Student: Which surface of the target, a HEPN domain-containing protein from Bacteroidota, does this nanobody cover?

Target: METKVRGLFEEAFQKLEAAGEELCRPEEDVVSFLVCKHSQAAIENFLKGYLLKNNIEPKDYSNISSLYNKCLELNSNFSEIDLSNFTCKSYKPDSRSCTSISKVSGCFDIAGNLNSFLKKEKAFI

Starting nanobody: EVQLVESGGGLVQPGGSLRLSCAASGFTLRRYYMYWVRQAPGKGLEWVSEIAPYGYRTKYADSVEGRFTISRDNAKNTLYLQMNSLRPEDTAVYYCAKPDRGRRPPDLPSASRGQGTLVTVSS

Tutor: A mostly helical patch, where the target's acidic Glu17, Glu21 and Asp109 accompany nonpolar Leu16, Cys24 and Phe108. Numbering is sequential along each chain. All structures and binding verdicts here are computed, with no experimental support. Each variant is compared with the template, the best design so far.

Student: How does predicted affinity change with Y33E+R104I?

Tutor: It falls. The binder's Tyr33 in CDR1 and Arg104 in CDR3 both rest against target Cys24, with Arg104 adding a backbone hydrogen bond. The variant has no reliable pose, perhaps partly because glutamate suits an acidic surface poorly.

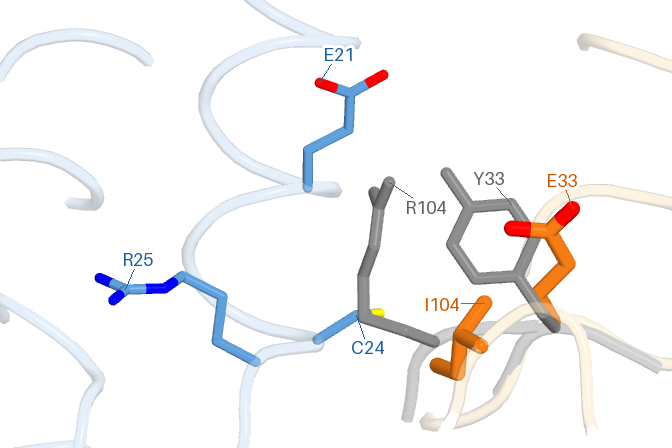
Y33E+R104I is overlaid on the template's pose near target Glu21, Cys24 and Arg25, with old side chains gray, new ones orange and target residues blue. These views use one predicted model apiece and draw its polar contacts as dashes; the text goes by what most predictions agree on, which may be fewer bonds.

Student: Is R30Y+Y56W+R101Y+R103L a better binder, worse or equivalent?

Tutor: Worse, by prediction. In the template, CDR2's Tyr56 lies against target Leu16 and Glu17. Enlarging that ring while removing three arginines leaves the docking uncertain, possibly through lost charge attraction.

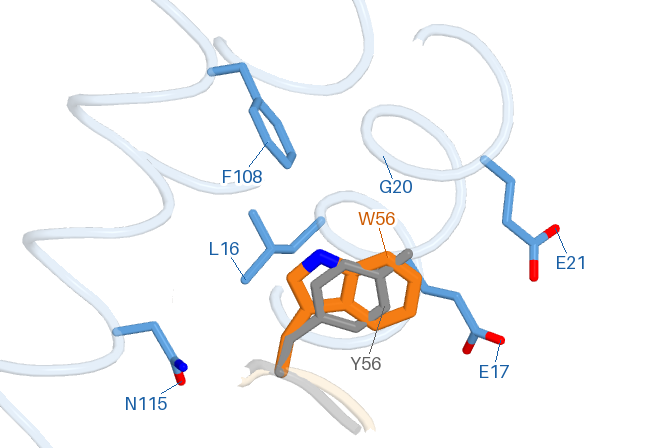
Y56W is shown with target Leu16, Glu17 and Phe108.

Student: Would one expect P53R+Y56N+R57K+R103M to bind less well than the template?

Tutor: Yes, weaker binding is expected. CDR2's Pro53 touches target Cys24 and Phe108, a nonpolar spot that may resist arginine. With four substitutions and no dependable pose, the cause stays open.

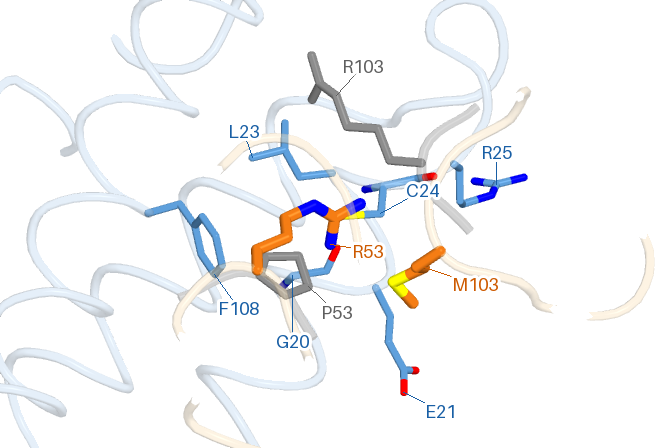
P53R+R103M is overlaid on the template's pose beside target Cys24 and Phe108.

Student: What happens to binding with R31Y+Y54R+R103Y+R104F?

Tutor: It is predicted to weaken. CDR1's Arg31 forms a salt bridge with target Asp109, while CDR2's Tyr54 hydrogen-bonds to that aspartate and covers target Phe108 and Gly112. The variant replaces both and cannot be placed confidently.

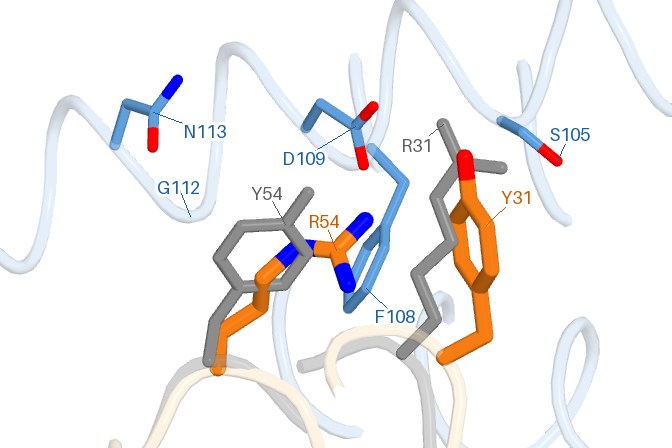
R31Y+Y54R is overlaid on the template's pose near target Phe108, Asp109 and Gly112.

Student: Good or bad for binding: Y33K+P53D+Y56T+R103Y?

Tutor: Bad, in the prediction. The binder's Tyr33, Pro53 and Arg103 all meet target Cys24. Putting charges at the first two may spoil that packing, and no convincing pose emerges.

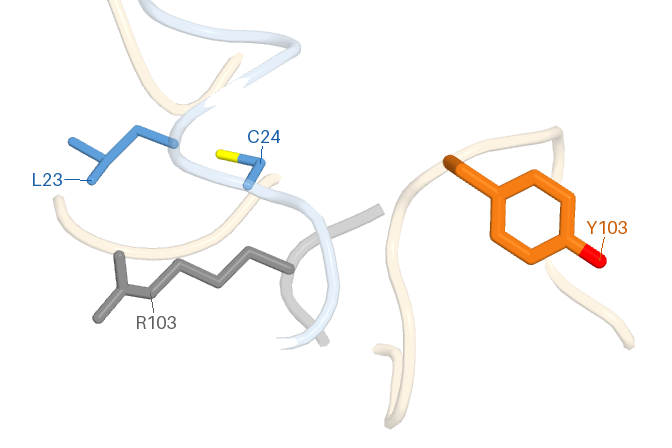
R103Y is overlaid on the template's pose beside target Leu23 and Cys24.

Student: Where does Y54N+R104N belong: stronger binder, weaker binder or no change?

Tutor: Weaker binder, as modelled. Asparagine is probably too small and polar to replace the binder's Tyr54 ring against target Phe108. However, binder Arg104 changes too, and the new contacts are unresolved.

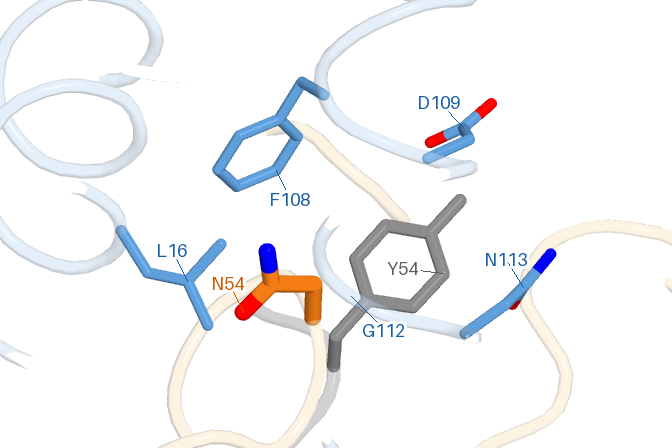
Y54N is shown with target Phe108, Asp109 and Gly112.

Student: Describe the change in predicted affinity from Y56R+R57S.

Tutor: It drops. CDR2's Arg57 pairs with target Glu17 and Glu21, and serine cannot form those salt bridges. The binder also gives up its Tyr56 ring, and no trustworthy pose remains.

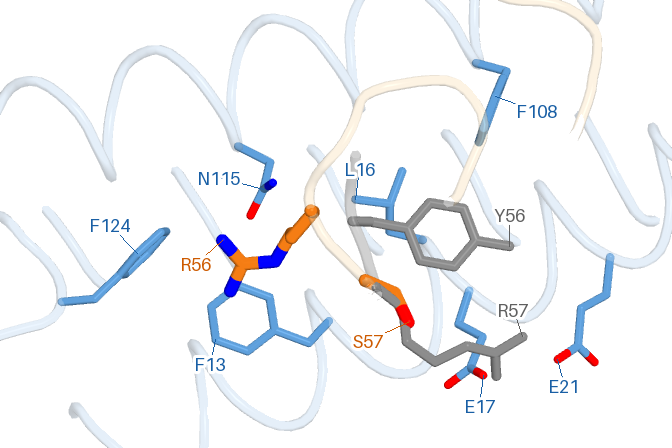
Y56R+R57S is overlaid on the template's pose near target Leu16, Glu17 and Glu21.

Student: Evaluate Y54V+R57L+G102N+R104Q: better, worse or equivalent?

Tutor: A worse predicted binder. Valine and leucine offer neither binder Tyr54's hydrogen bond nor Arg57's charge, which may explain why the docking becomes uncertain. The starting design remains the template.

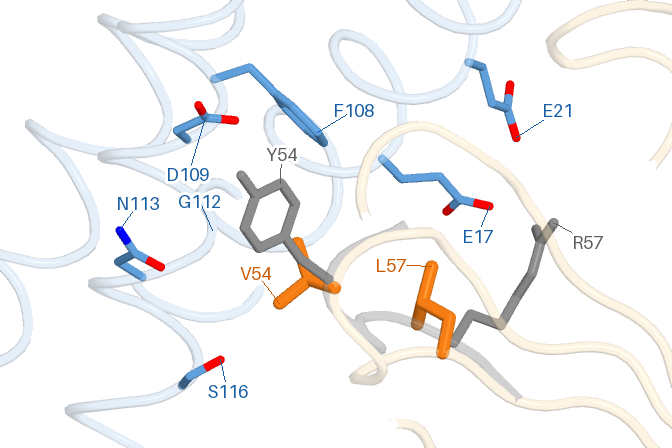
Y54V+R57L is overlaid on the template's pose near target Glu17, Glu21 and Asp109.

Student: Would one expect P53L+R57K to bind less well than the template?

Tutor: No, far better binding is expected. Binder Leu53 keeps proline's contacts with target Cys24 and Phe108, perhaps filling the space better. Lys57 bridges only to target Glu17, while binder Tyr56 gains packing on target Gly20 and hydrogen bonds to Glu21's backbone and side chain. Binder Arg103 loses its backbone bond to target Cys24. Neither substitution can take sole credit, and both enter the template.

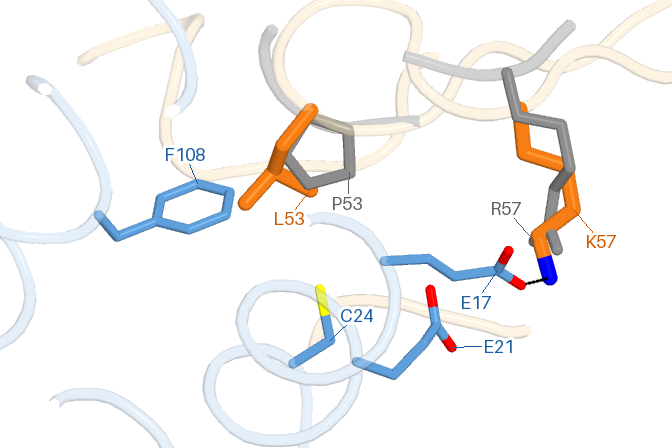
P53L+R57K is shown with target Glu17, Glu21, Cys24 and Phe108.

Student: What happens if we go with G102R+P105T?

Tutor: Predicted binding gets much weaker. Neither CDR3 residue touches the target steadily in the template, so contacts do not explain why the variant lacks a reliable pose.

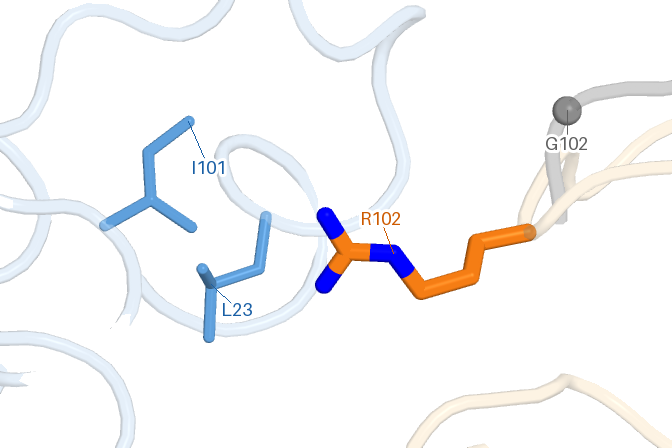
G102R is overlaid on the template's pose near target Leu23 and Ile101.

Student: Is L53M+K57R good or bad for binding?

Tutor: Very bad, as computed. Binder Met53 adds a contact with target Gly20, and Arg57 regains target Glu21. Yet binder Tyr56 loses target Gly20 and its bond to Glu21's backbone, and binder Tyr33 stops packing against that glutamate. The longer side chains may compete with their neighbours.

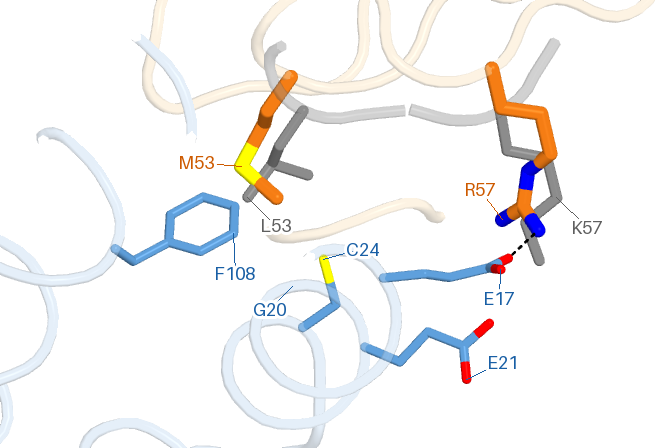
L53M+K57R is shown with target Glu17, Gly20, Glu21 and Cys24.

Student: Sort L53Y+Y54T+Y56I+R103K: stronger, weaker or no change?

Tutor: Much weaker, by prediction. The binder's Leu53, Tyr54 and Tyr56 all touch target Phe108 in the template. Reshaping them together probably disrupts that cluster, and no credible placement results.

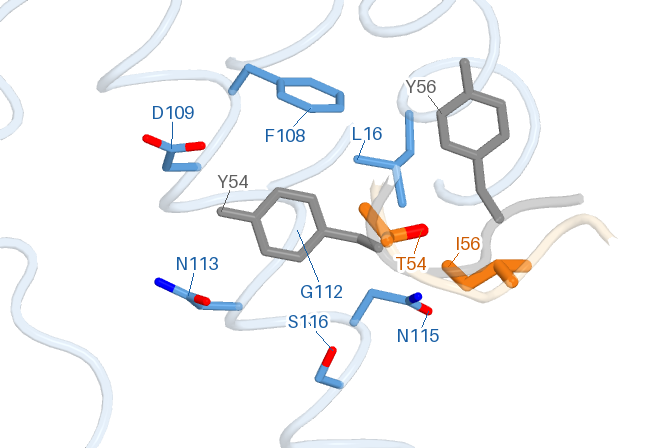
Y54T+Y56I is overlaid on the template's pose near target Leu16, Phe108 and Asp109.

Student: What does R30K+Y33L+Y54A+R103Y do to predicted affinity?

Tutor: It falls sharply. The template's Tyr33 and Tyr54 hydrogen-bond to target Glu21 and Asp109, respectively. Leucine and alanine lack both ring and hydroxyl, a plausible cost, though the variant's pose is too uncertain to read.

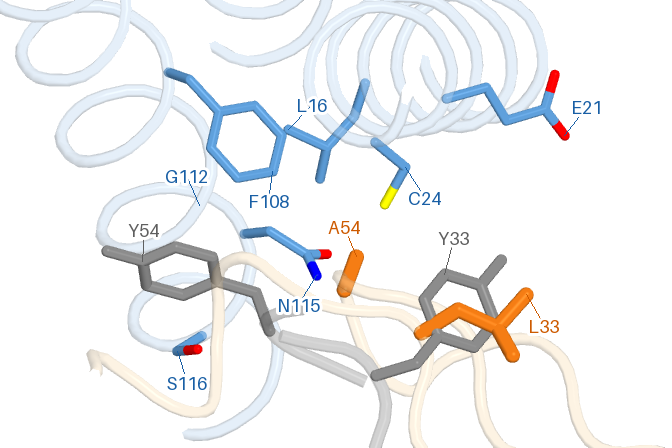
Y33L+Y54A is shown with target Glu21, Cys24, Phe108 and Gly112.

Student: Is Y56M+R103S better, worse or equivalent?

Tutor: Far worse, as modelled. Binder Met56 still reaches target Leu16 and Glu17, but loses tyrosine's contacts with Gly20, Glu21 and Phe108, including the hydrogen bonds. Binder Ser103 lets go of target Leu23 and Cys24. The pose shifts, and a new bond from binder Arg101 to target Leu23's backbone apparently cannot compensate.

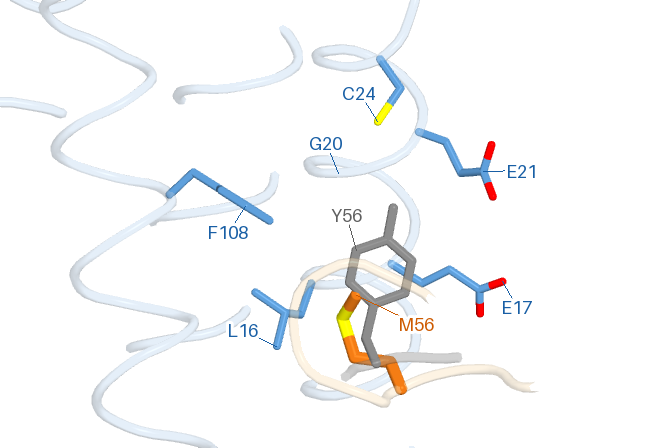
Y56M is shown with target Leu16, Glu17, Gly20 and Glu21.

Student: Would one expect Y54S+Y56N to bind less well than the template?

Tutor: Yes, much weaker binding is expected. In a shifted pose, binder Ser54 only grazes target Glu17, and Asn56 hydrogen-bonds to it. The broad packing of both tyrosines disappears, suggesting that polar groups alone cannot replace this pair of rings.

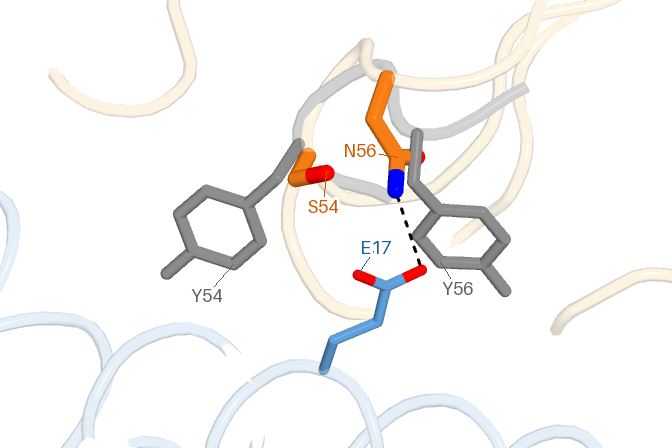
Y54S+Y56N is shown near target Glu17, with the template overlaid on the new pose.

Student: What happens to binding with L53R+R103Q?

Tutor: It is predicted to weaken greatly. A charge replaces binder Leu53 beside target Cys24 and Phe108, and the docking becomes unreliable. That fits a nonpolar preference there, although losing binder Arg103 may contribute.

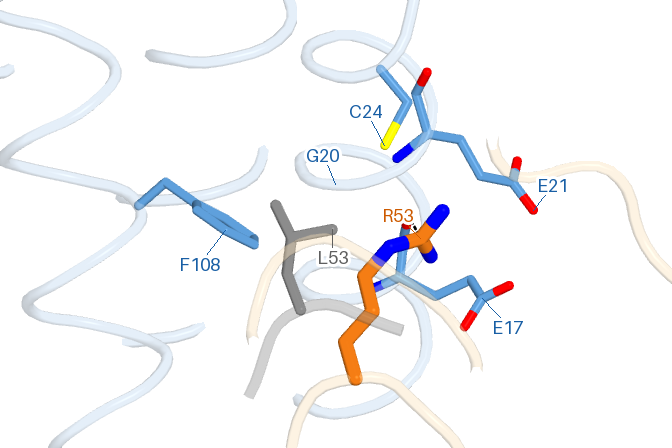
L53R is shown with target Gly20, Cys24 and Phe108.

Student: Good or bad: R31L+Y54A+Y56F+R104W?

Tutor: Very bad for predicted binding. The binder loses the arginines bridging to target Asp109 and Glu21, along with its own Tyr54 ring and Tyr56 hydroxyl. Any of these could matter, and no clear pose emerges.

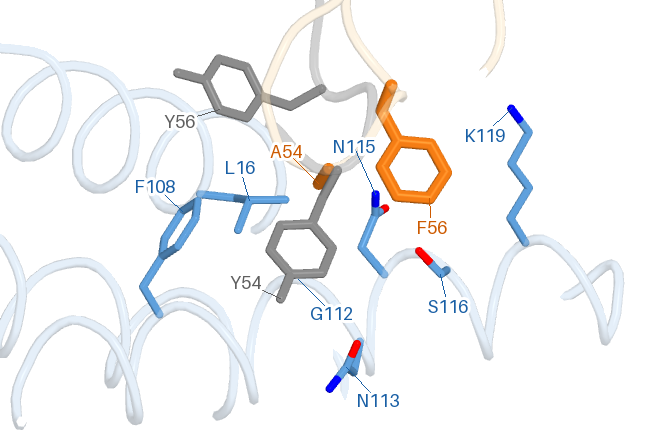
Y54A+Y56F is overlaid on the template's pose near target Leu16, Phe108 and Gly112.

Student: How would you class L29F+R30N+R101G+G102R: stronger, weaker or no change?

Tutor: Stronger, by prediction, so all four join the template. Binder Arg102 now rests against target Cys24, whereas Phe29, Asn30 and Gly101 make no lasting contact. The pose shifts: binder Leu53 gains target Gly20 and a backbone hydrogen bond to Glu17, and binder Tyr54 trades target Asp109 for Leu16. The binder also loses Arg30's salt bridge and Tyr33's hydrogen bond. Since G102R fares badly alongside P105T, the gain may depend on the combination reshaping the loops.

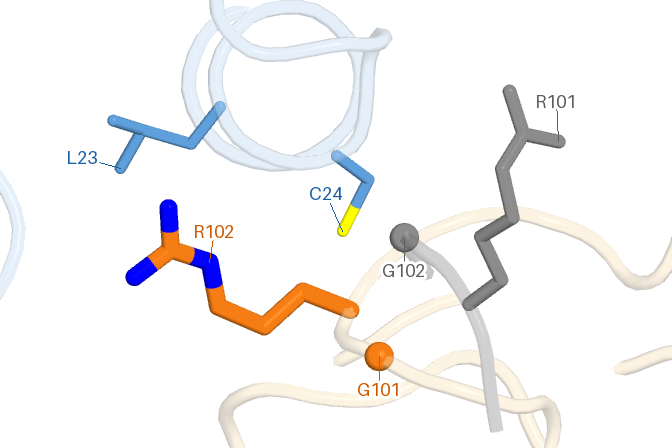
R101G+G102R is shown near target Leu23 and Cys24, with the previous template overlaid on the new pose.

Student: Which design is best overall?

Tutor: The one carrying L29F+R30N+P53L+R57K+R101G+G102R. It is predicted to bind far better than the start, with a confidently modelled interface.

Its sequence: EVQLVESGGGLVQPGGSLRLSCAASGFTFNRYYMYWVRQAPGKGLEWVSEIALYGYKTKYADSVEGRFTISRDNAKNTLYLQMNSLRPEDTAVYYCAKPDGRRRPPDLPSASRGQGTLVTVSS

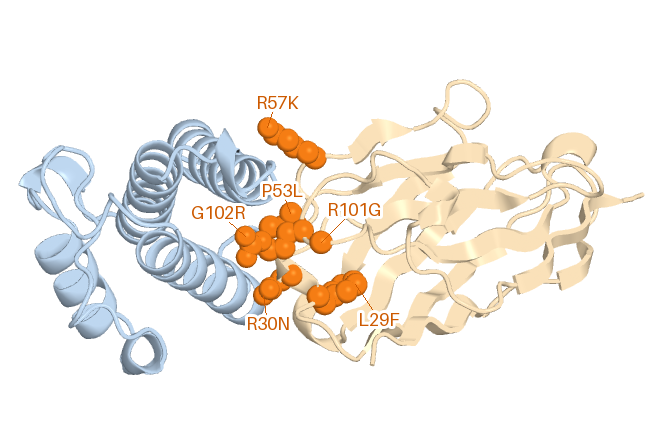
The whole final complex shows the target in pale blue and the binder in pale orange, with side chains that differ from the start as orange spheres.

Student: What does this target want from a binder?

Tutor: The predictions favor an interface centred on CDR2: leucine at 53 against target Gly20, Cys24 and Phe108, tyrosine at 54 over target Leu16, Phe108 and Gly112, and tyrosine at 56, which ends up by target Phe13 and Asn115. The loop's backbone hydrogen-bonds to target Glu17.

Around that core, they favor positive partners for the acids, with binder Lys57 finally pairing with target Glu21 and binder Arg31 with target Asp109. The binder's Tyr33 and Arg102 cover target Cys24.

They disfavor charge at binder position 53, replacing the tyrosines at 54 and 56, and the Met53 and Arg57 pairing, despite its added contacts. Because every variant combines substitutions, these preferences are inferences rather than isolated effects.